# Side-chain replacements in a minibinder against bacterial HspR

The surface of HspR covered by the binder combined helices, strands and adjoining loops, with nonpolar side chains lying between a glutamate on one side and a cluster of arginines on the other. The 88-residue minibinder faced it with its second and third helices.

Target sequence: MAKNRKGHESRTFLISVAAELAGMHAQTLRTYDRLGLVSPQRTSGGGRWYSEHDVDLLREVQRLSQDEGVNLAGIKRIIELTNQVEALQARVKELTEELAQVRAGQRRDLAVLPKSTALVVWQPRKGGTRT

Starting binder sequence: ESGKERRRRLLRELLRLNRMLARFIRALIAAGMAEDEEVQDAALLLRAFTRFAAEFAANEEEDDDEEAEAREFIRVLAQTVRRLARRQ

The two are predicted to dock like this:
Amino acid sequence: MAKNRKGHESRTFLISVAAELAGMHAQTLRTYDRLGLVSPQRTSGGGRWYSEHDVDLLREVQRLSQDEGVNLAGIKRIIELTNQVEALQARVKELTEELAQVRAGQRRDLAVLPKSTALVVWQPRKGGTRT
Amino acid sequence: ESGKERRRRLLRELLRLNRMLARFIRALIAAGMAEDEEVQDAALLLRAFTRFAAEFAANEEEDDDEEAEAREFIRVLAQTVRRLARRQ
């Protein structure tokens, strides 16, 4: 029943409201979703709902395209990097909280840091290639 | 009901709700509430709805995404109209 971010959702907008707020046509927003440039949430009924973050992103895409002449491939890379930064920031926050708990609380003989996915090393050295 | 008949039914409902929303917004503005935040939000919704309805009416192809969007828009508009009606 709960989504990943329950109870705290900021405002979300129907596609036409998001388009109005961003100064774009709704068809452009659909195209950007299809290209993976800005992907809104979908409801169970299939409708597109844009968060405030999504609308800000749409405005930035328009600015980069119109004002700075960045092509869509460049804009897509900027968005991908932005998403990576946000994910890393969220992970840093989680680890900082876990570290604080370890420091504050210990039964030190039982204090075990949660394993992060970074400790799951998935790259066995491919045979024959040494790094 | 054919796909074209369904689209026409959805469009009629969108336009009906658009007309109702515009009437409530005008009534609230005439009552001195032009700067009220909810009235301003409803005006934004009215502009967005008008553009969507125009695009929906102009699109000659069936489009499941667009129809799903229309049904959600109808739901939100109906809720907004009810909310504004309670302020009269």
């Amino acid at each position: 029943m709960a989504k990943n971010r329950k109870g705290h959702e900021s405002r979300t907008f129907l596609i036409s409201v998001a388009a109005e707020l961003a100064g774009m046509h709704a068809q452009t927003l659909r195209t950007y979703d299809r290209l993976g440039l800005v992907s809104p949430q979908r409801t169970s009924g299939g409708g597109r709902w844009y968060s405030e973050h999504d609308v800000d992103l749409l405005r930035e895409v328009q600015r980069l395209s119109q004002d700075e002449g960045v092509n869509l491939a460049g804009i897509k890379r900027i968005i991908e990097l932005t998403n990576q930064v946000e994910a890393l920031q969220a992970r840093v926050k989680e680890l900082t909280e876990e570290l604080a708990q370890v420091r504050a609380g210990q039964r030190r003989d039982l204090a075990v840091l949660p394993k992060s996915t970074a400790l799951v090393v998935w790259q066995p050295r491919k045979g024959g290639t040494r790094t | 009901e054919s796909g074209k008949e369904r689209r026409r039914r959805l469009l009629r409902e969108l336009l009906r709700l658009n007309r109702m929303l515009a009437r409530f917004i005008r009534a609230l503005i005439a009552a001195g509430m032009a700067e009220d935040e909810e009235v301003q939000d409803a005006a934004l919704l009215l502009r967005a709805f008008t553009r969507f309805a125009a695009e929906f009416a102009a699109n000659e192809e069936e489009d499941d995404d667009e129809e799903a969007e229309a049904r959600e828009f109808i739901r939100v508009l109906a809720q907004t109209v009810r909310r504004l009606a309670r302020r009269q």

All structures and binding effects described here were computed, and none was measured. Each mutant was made from, and compared with, the working design, meaning the best design up to that point.

## 1. Phe52Tyr

Predicted affinity rose with Phe52Tyr. In binder helix 2, the phenylalanine had rested against target Ser16, and the tyrosine kept that contact while also reaching target Ala26. Nearby, binder Glu55 gained hydrogen bonds to target His25 and the Ala26 backbone, although binder Ala68 lost contact with target Gly46. The benefit may have come from closer engagement around Ala26. Tyr52 was carried forward.

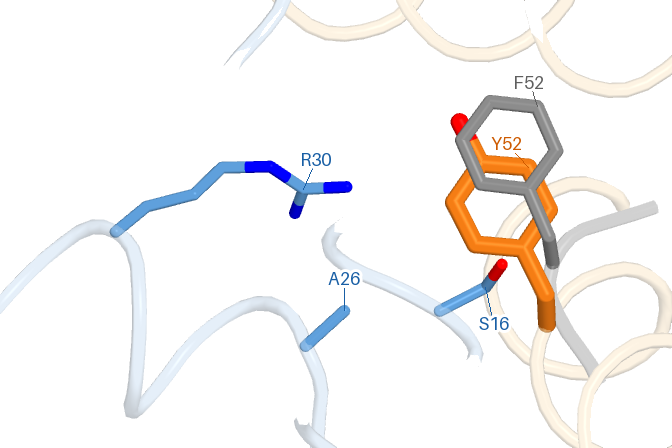
Phe52Tyr is shown with the old side chain in gray, the new one in orange, and target Ser16, Ala26 and Arg30 in blue. The close-ups each come from a single predicted structure, whose polar contacts are dashed; only those that persist from model to model count as bonds in the text.

## 2. Leu45Phe

The Leu45Phe mutant came out behind in the prediction. The helix 2 leucine had only grazed target Met1 and Val17, whereas phenylalanine lay against target Leu14 and Val17. The added packing did not explain the decline, and Leu45 was kept.

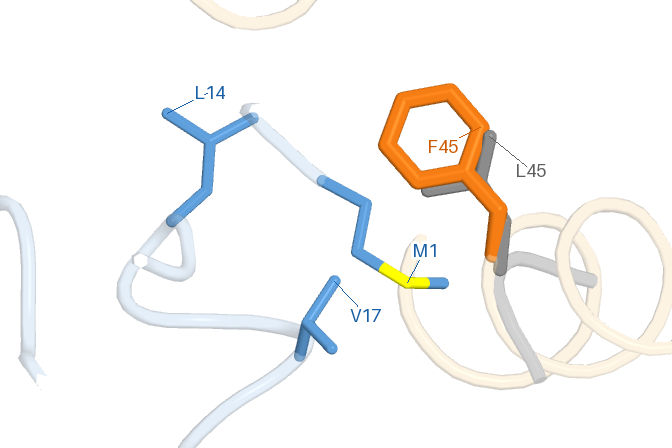
Leu45Phe is shown with target Met1, Leu14 and Val17.

## 3. Ala48Leu

Ala48Leu made the design far less likely to bind, by the model. The helix 2 alanine had nestled against target Ser16, Val17 and Glu20, and with leucine the binder could not be placed reliably. A space suited to a methyl group probably could not admit a branched side chain. Ala48 stayed.

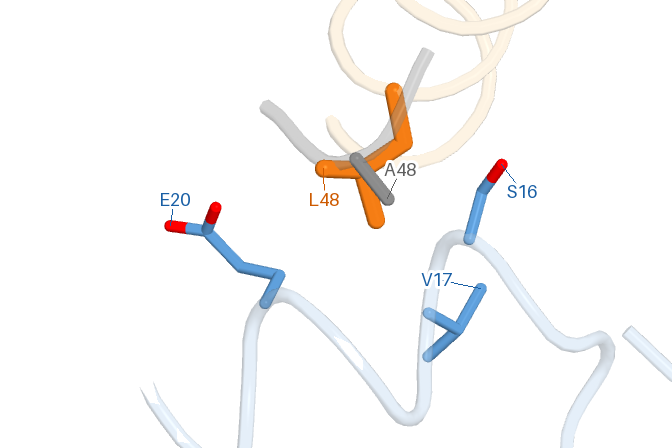
Ala48Leu is shown with target Ser16, Val17 and Glu20.

## 4. Glu55Asp

Predicted affinity was essentially unchanged by Glu55Asp in helix 2. The shorter acid still hydrogen-bonded to target His25, but gave up packing against it and bonding to the target Ala26 backbone. New contacts from binder Ala68 and Glu72 to target Gly46 and Gly47, respectively, may have compensated. The working design retained Glu55.

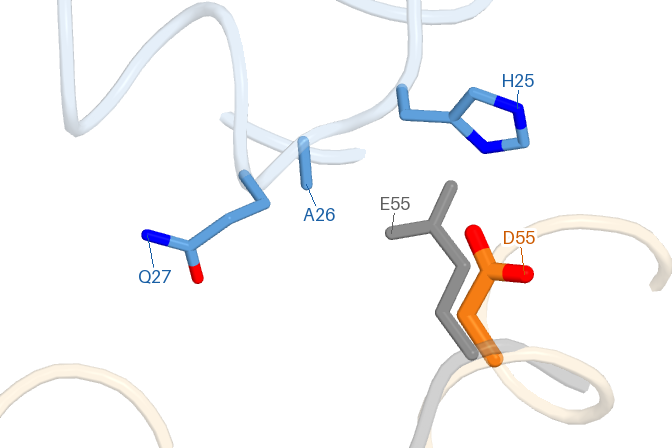
Glu55Asp is shown with target His25, Ala26 and Gln27.

## 5. Ala48Tyr

With Ala48Tyr, the modelled interface deteriorated sharply. The close fit of alanine against target Ser16, Val17 and Glu20 gave way to a complex with no dependable arrangement. As with leucine, excess volume was the likely cause, and the replacement was dropped.

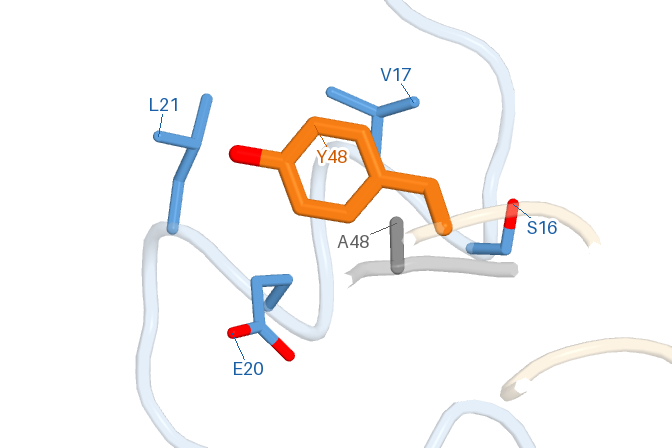
Ala48Tyr is shown with target Ser16, Val17, Glu20 and Leu21.

## 6. Glu72Leu

Glu72Leu, in helix 3, was inferior by the score. Both side chains leaned on target Leu14 and Trp49, so the contacts offered no clear explanation. Glutamate had hydrogen-bonded to target Thr43 and Trp49 in the starting design, which hinted at a use for a polar tip that leucine lacks. Glu72 remained.

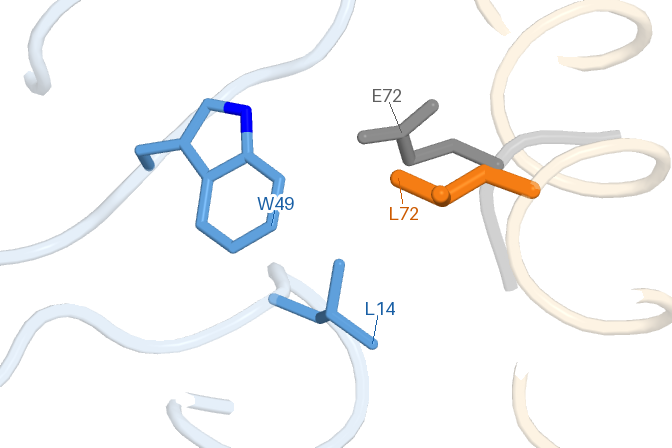
Glu72Leu is shown with target Leu14 and Trp49.

## 7. Phe73Ile

The modelled interface improved with Phe73Ile. The aromatic ring in helix 3 had pressed against target Leu14 and Ser16, which isoleucine only brushed, while binder Phe49 gained a contact with Ser16. The smaller side chain may have allowed its neighbours to settle against the target. Ile73 joined Tyr52 in the working design.

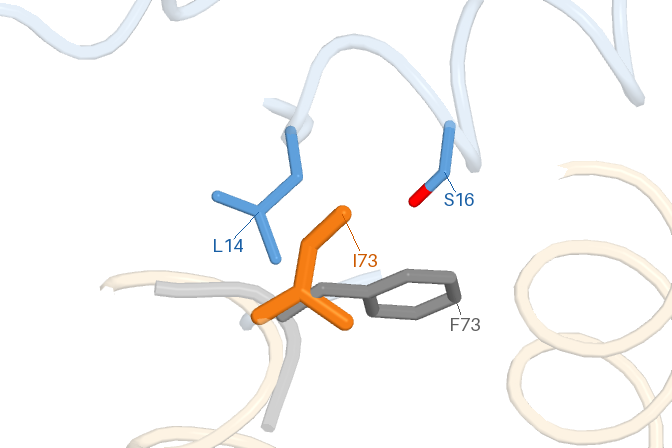
Phe73Ile is shown with target Leu14 and Ser16.

## 8. Glu66Tyr

Predicted affinity fell steeply with Glu66Tyr. The helix 3 glutamate had lain along target Arg30 and formed a salt bridge with it. Tyrosine preserved the packing and hydrogen-bonded to target Gln27 and Arg30, but a bulky neutral ring was apparently a poor substitute for the charge pair. It was not adopted.

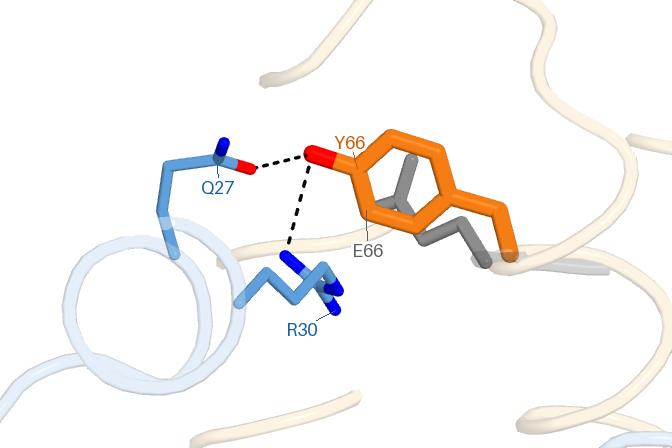
Glu66Tyr is shown with target Gln27 and Arg30.

## 9. Glu66Asn

By the model, the Glu66Asn mutant was less likely to bind. Asparagine offered target Arg30 a hydrogen bond in place of the salt bridge and packing. Because it is both neutral and shorter than glutamate, either difference could have contributed. Glu66 was retained.

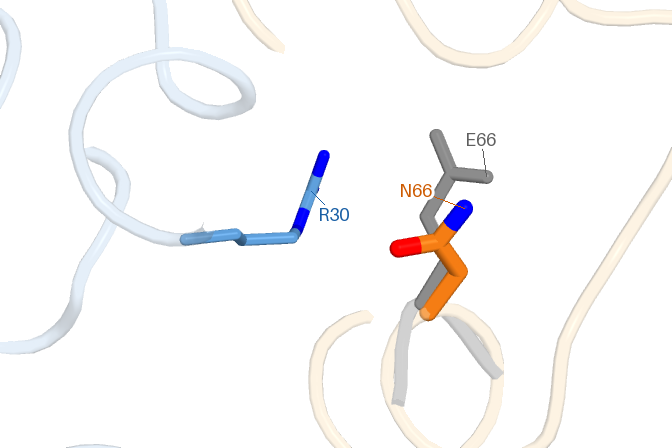
Glu66Asn is shown with target Arg30.

## 10. Ala48His

Ala48His came out far behind in the prediction and was discarded. Alanine had fitted against target Ser16, Val17 and Glu20, but histidine left the binder without a trustworthy position. Aliphatic, aromatic and polar replacements had now behaved alike, pointing to size as the constraint.

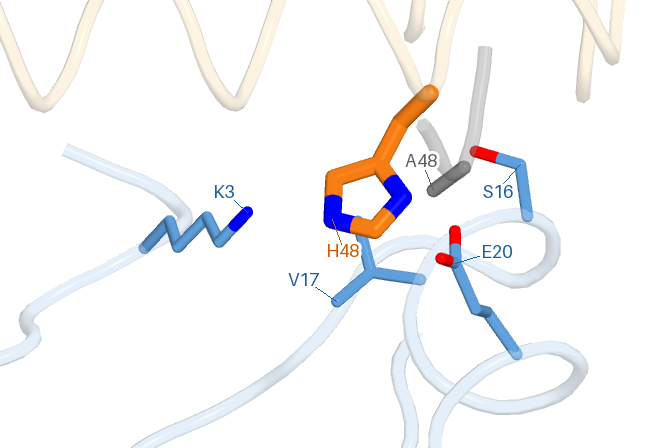
Ala48His is shown with target Lys3, Ser16, Val17 and Glu20.

## 11. Glu69Tyr

The Glu69Tyr mutant was greatly inferior by the score. From helix 3, glutamate had touched target Ile15 and formed salt bridges with target Arg30 and Arg48. No convincing bound arrangement emerged with tyrosine, plausibly because it removed the charge between the arginines and crowded the site. The working design was unchanged.

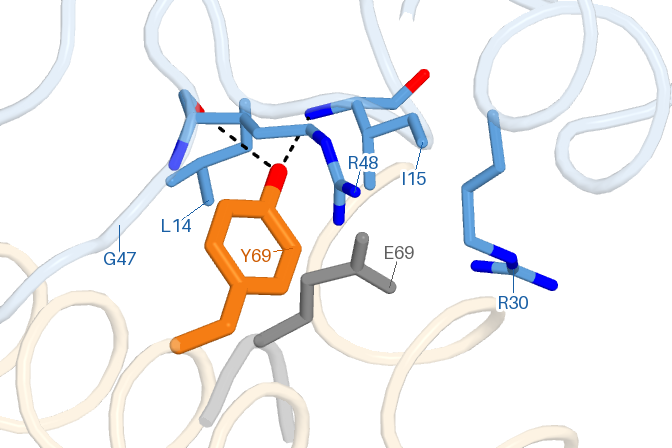
Glu69Tyr is shown with target Leu14, Ile15, Arg30, Gly47 and Arg48.

## 12. Glu66Asp

Glu66Asp caused a large fall in predicted affinity. Aspartate maintained the salt bridge to target Arg30 but no longer lay against that residue, and binder Glu72 lost a hydrogen bond to target Thr43. Charge alone thus seemed insufficient, and the reach of glutamate probably mattered too. The contacts did not establish why aspartate fared worse than asparagine. Glu66 again stayed.

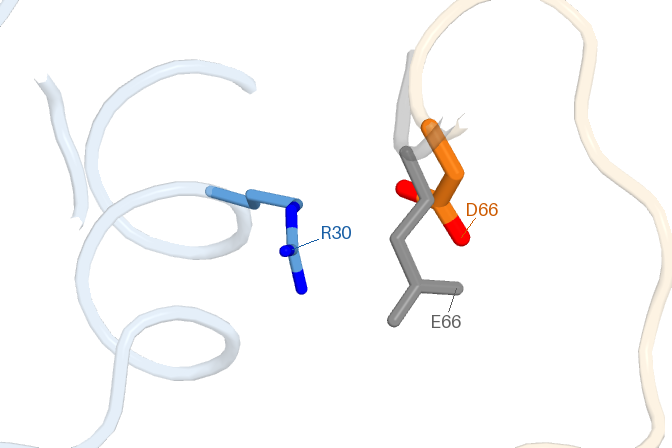
Glu66Asp is shown with target Arg30.

## 13. Leu44Val

The modelled interface deteriorated with Leu44Val. Leucine in helix 2 had met target Leu21, whereas valine contacted target Met1 instead. Valine is shorter and less favorable in helices, and either property might account for the loss. Leu44 was kept.

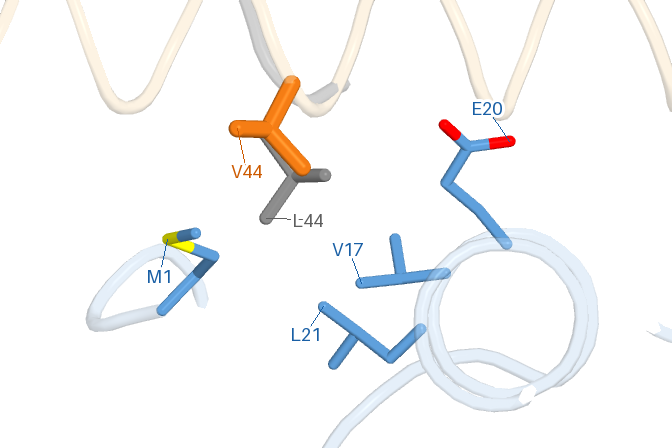
Leu44Val is shown with target Met1, Val17, Glu20 and Leu21.

## 14. Asp65Trp

Asp65Trp left the design less likely to bind, by the model. The helix 3 aspartate had formed salt bridges with target Arg34, Arg42 and Arg48, while tryptophan found no consistent partner. Binder Glu66 took up bridges to Arg42 and Arg48, perhaps cushioning the loss. The replacement was not carried forward.

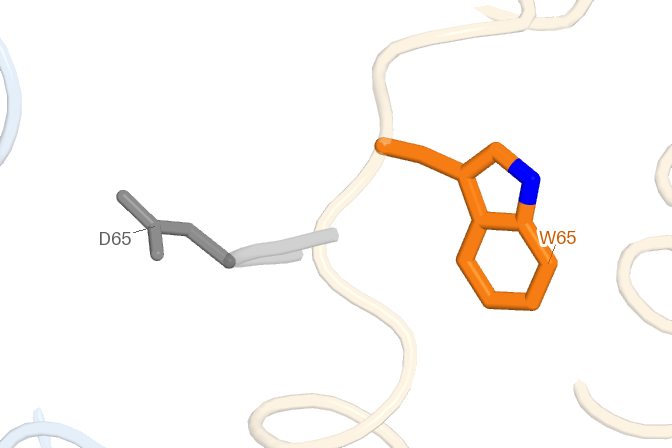
Asp65Trp is shown with the old binder laid onto the new pose and no target residue close enough to be drawn.

## 15. Arg51Lys

The Arg51Lys mutant came out about level in the prediction. Lysine preserved the salt bridge from helix 2 to target Glu20 and also rested against that residue, suggesting that either positive side chain could serve. Arg51 remained in the working design.

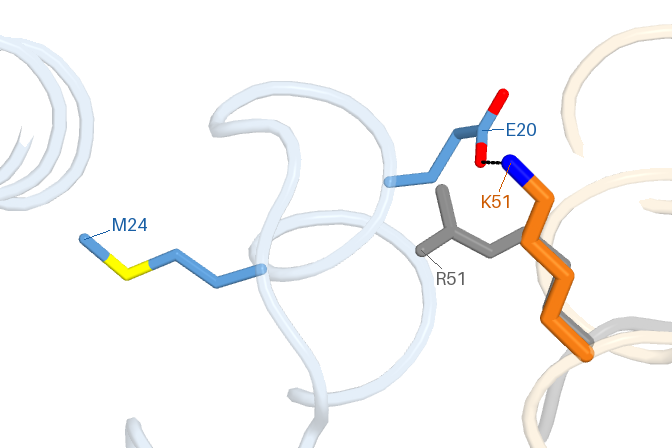
Arg51Lys is shown with target Glu20 and Met24.

## 16. Arg47Met

Predicted affinity fell with Arg47Met. This helix 2 arginine had also formed a salt bridge with target Glu20. Methionine still reached the glutamate but could not pair with its charge, which probably explained the difference. Arg47 was retained.

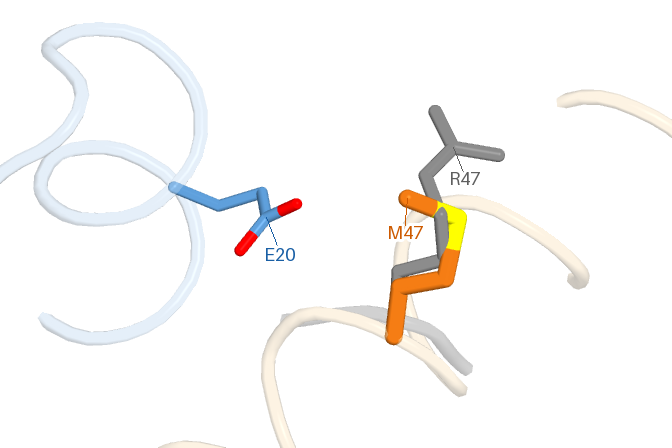
Arg47Met is shown with target Glu20.

## 17. Glu69Asp

Glu69Asp came out ahead in the prediction. Aspartate kept the contact with target Ile15 and the salt bridges to target Arg30 and Arg48, and it added packing against Arg48 and a hydrogen bond to its backbone. Binder Glu72, Ile73 and Val76 gained contacts with target Gly47, Leu14 and Trp49, respectively, although Glu72 lost its hydrogen bond to target Thr43. The shorter acid may have drawn helix 3 closer to the target strands. Asp69 was adopted.

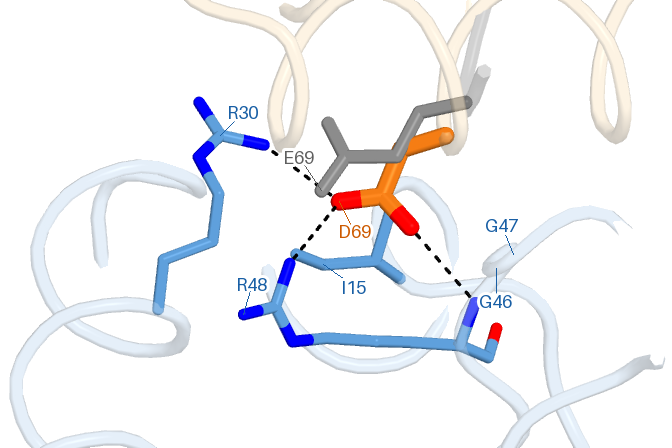
Glu69Asp is shown with target Ile15, Arg30, Gly46, Gly47 and Arg48.

## Final design and target preferences

The best design overall was Phe52Tyr/Glu69Asp/Phe73Ile. Its predicted affinity was far above that of the start, and its interface was modelled with confidence.

Final binder sequence: ESGKERRRRLLRELLRLNRMLARFIRALIAAGMAEDEEVQDAALLLRAFTRYAAEFAANEEEDDDEEADAREIIRVLAQTVRRLARRQ

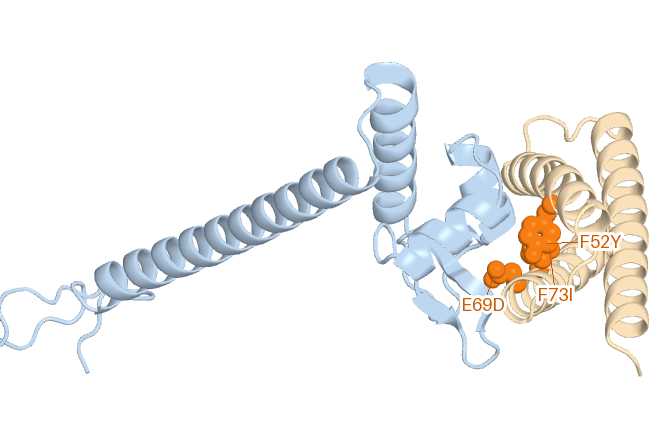
The whole final complex is shown with the target in pale blue, the binder in pale orange, and the side chains that differ from the start as orange spheres.

On binder helix 2, the predictions favored a very small side chain at position 48, where alanine faced target Ser16, Val17 and Glu20. Around it, they favored leucine at 44, tyrosine at 52, and positive charges at 47 and 51 opposite target Glu20. Lysine at 51 and aspartate at 55 were tolerated.

On binder helix 3, they favored acids at 65, 66 and 69 facing target Arg30, Arg34, Arg42 and Arg48. The preferred length depended on the site, with glutamate at 66 and aspartate at 69. Binder Glu72, Ile73 and Val76 covered the patch around target Leu14 and Trp49, although position 76 was not varied.

The predictions argued most strongly against bulk at binder position 48, tyrosine at 66 or 69, and aspartate at 66. They also disfavored valine at 44, phenylalanine at 45, and every tested exchange of a charged interface residue for a neutral one.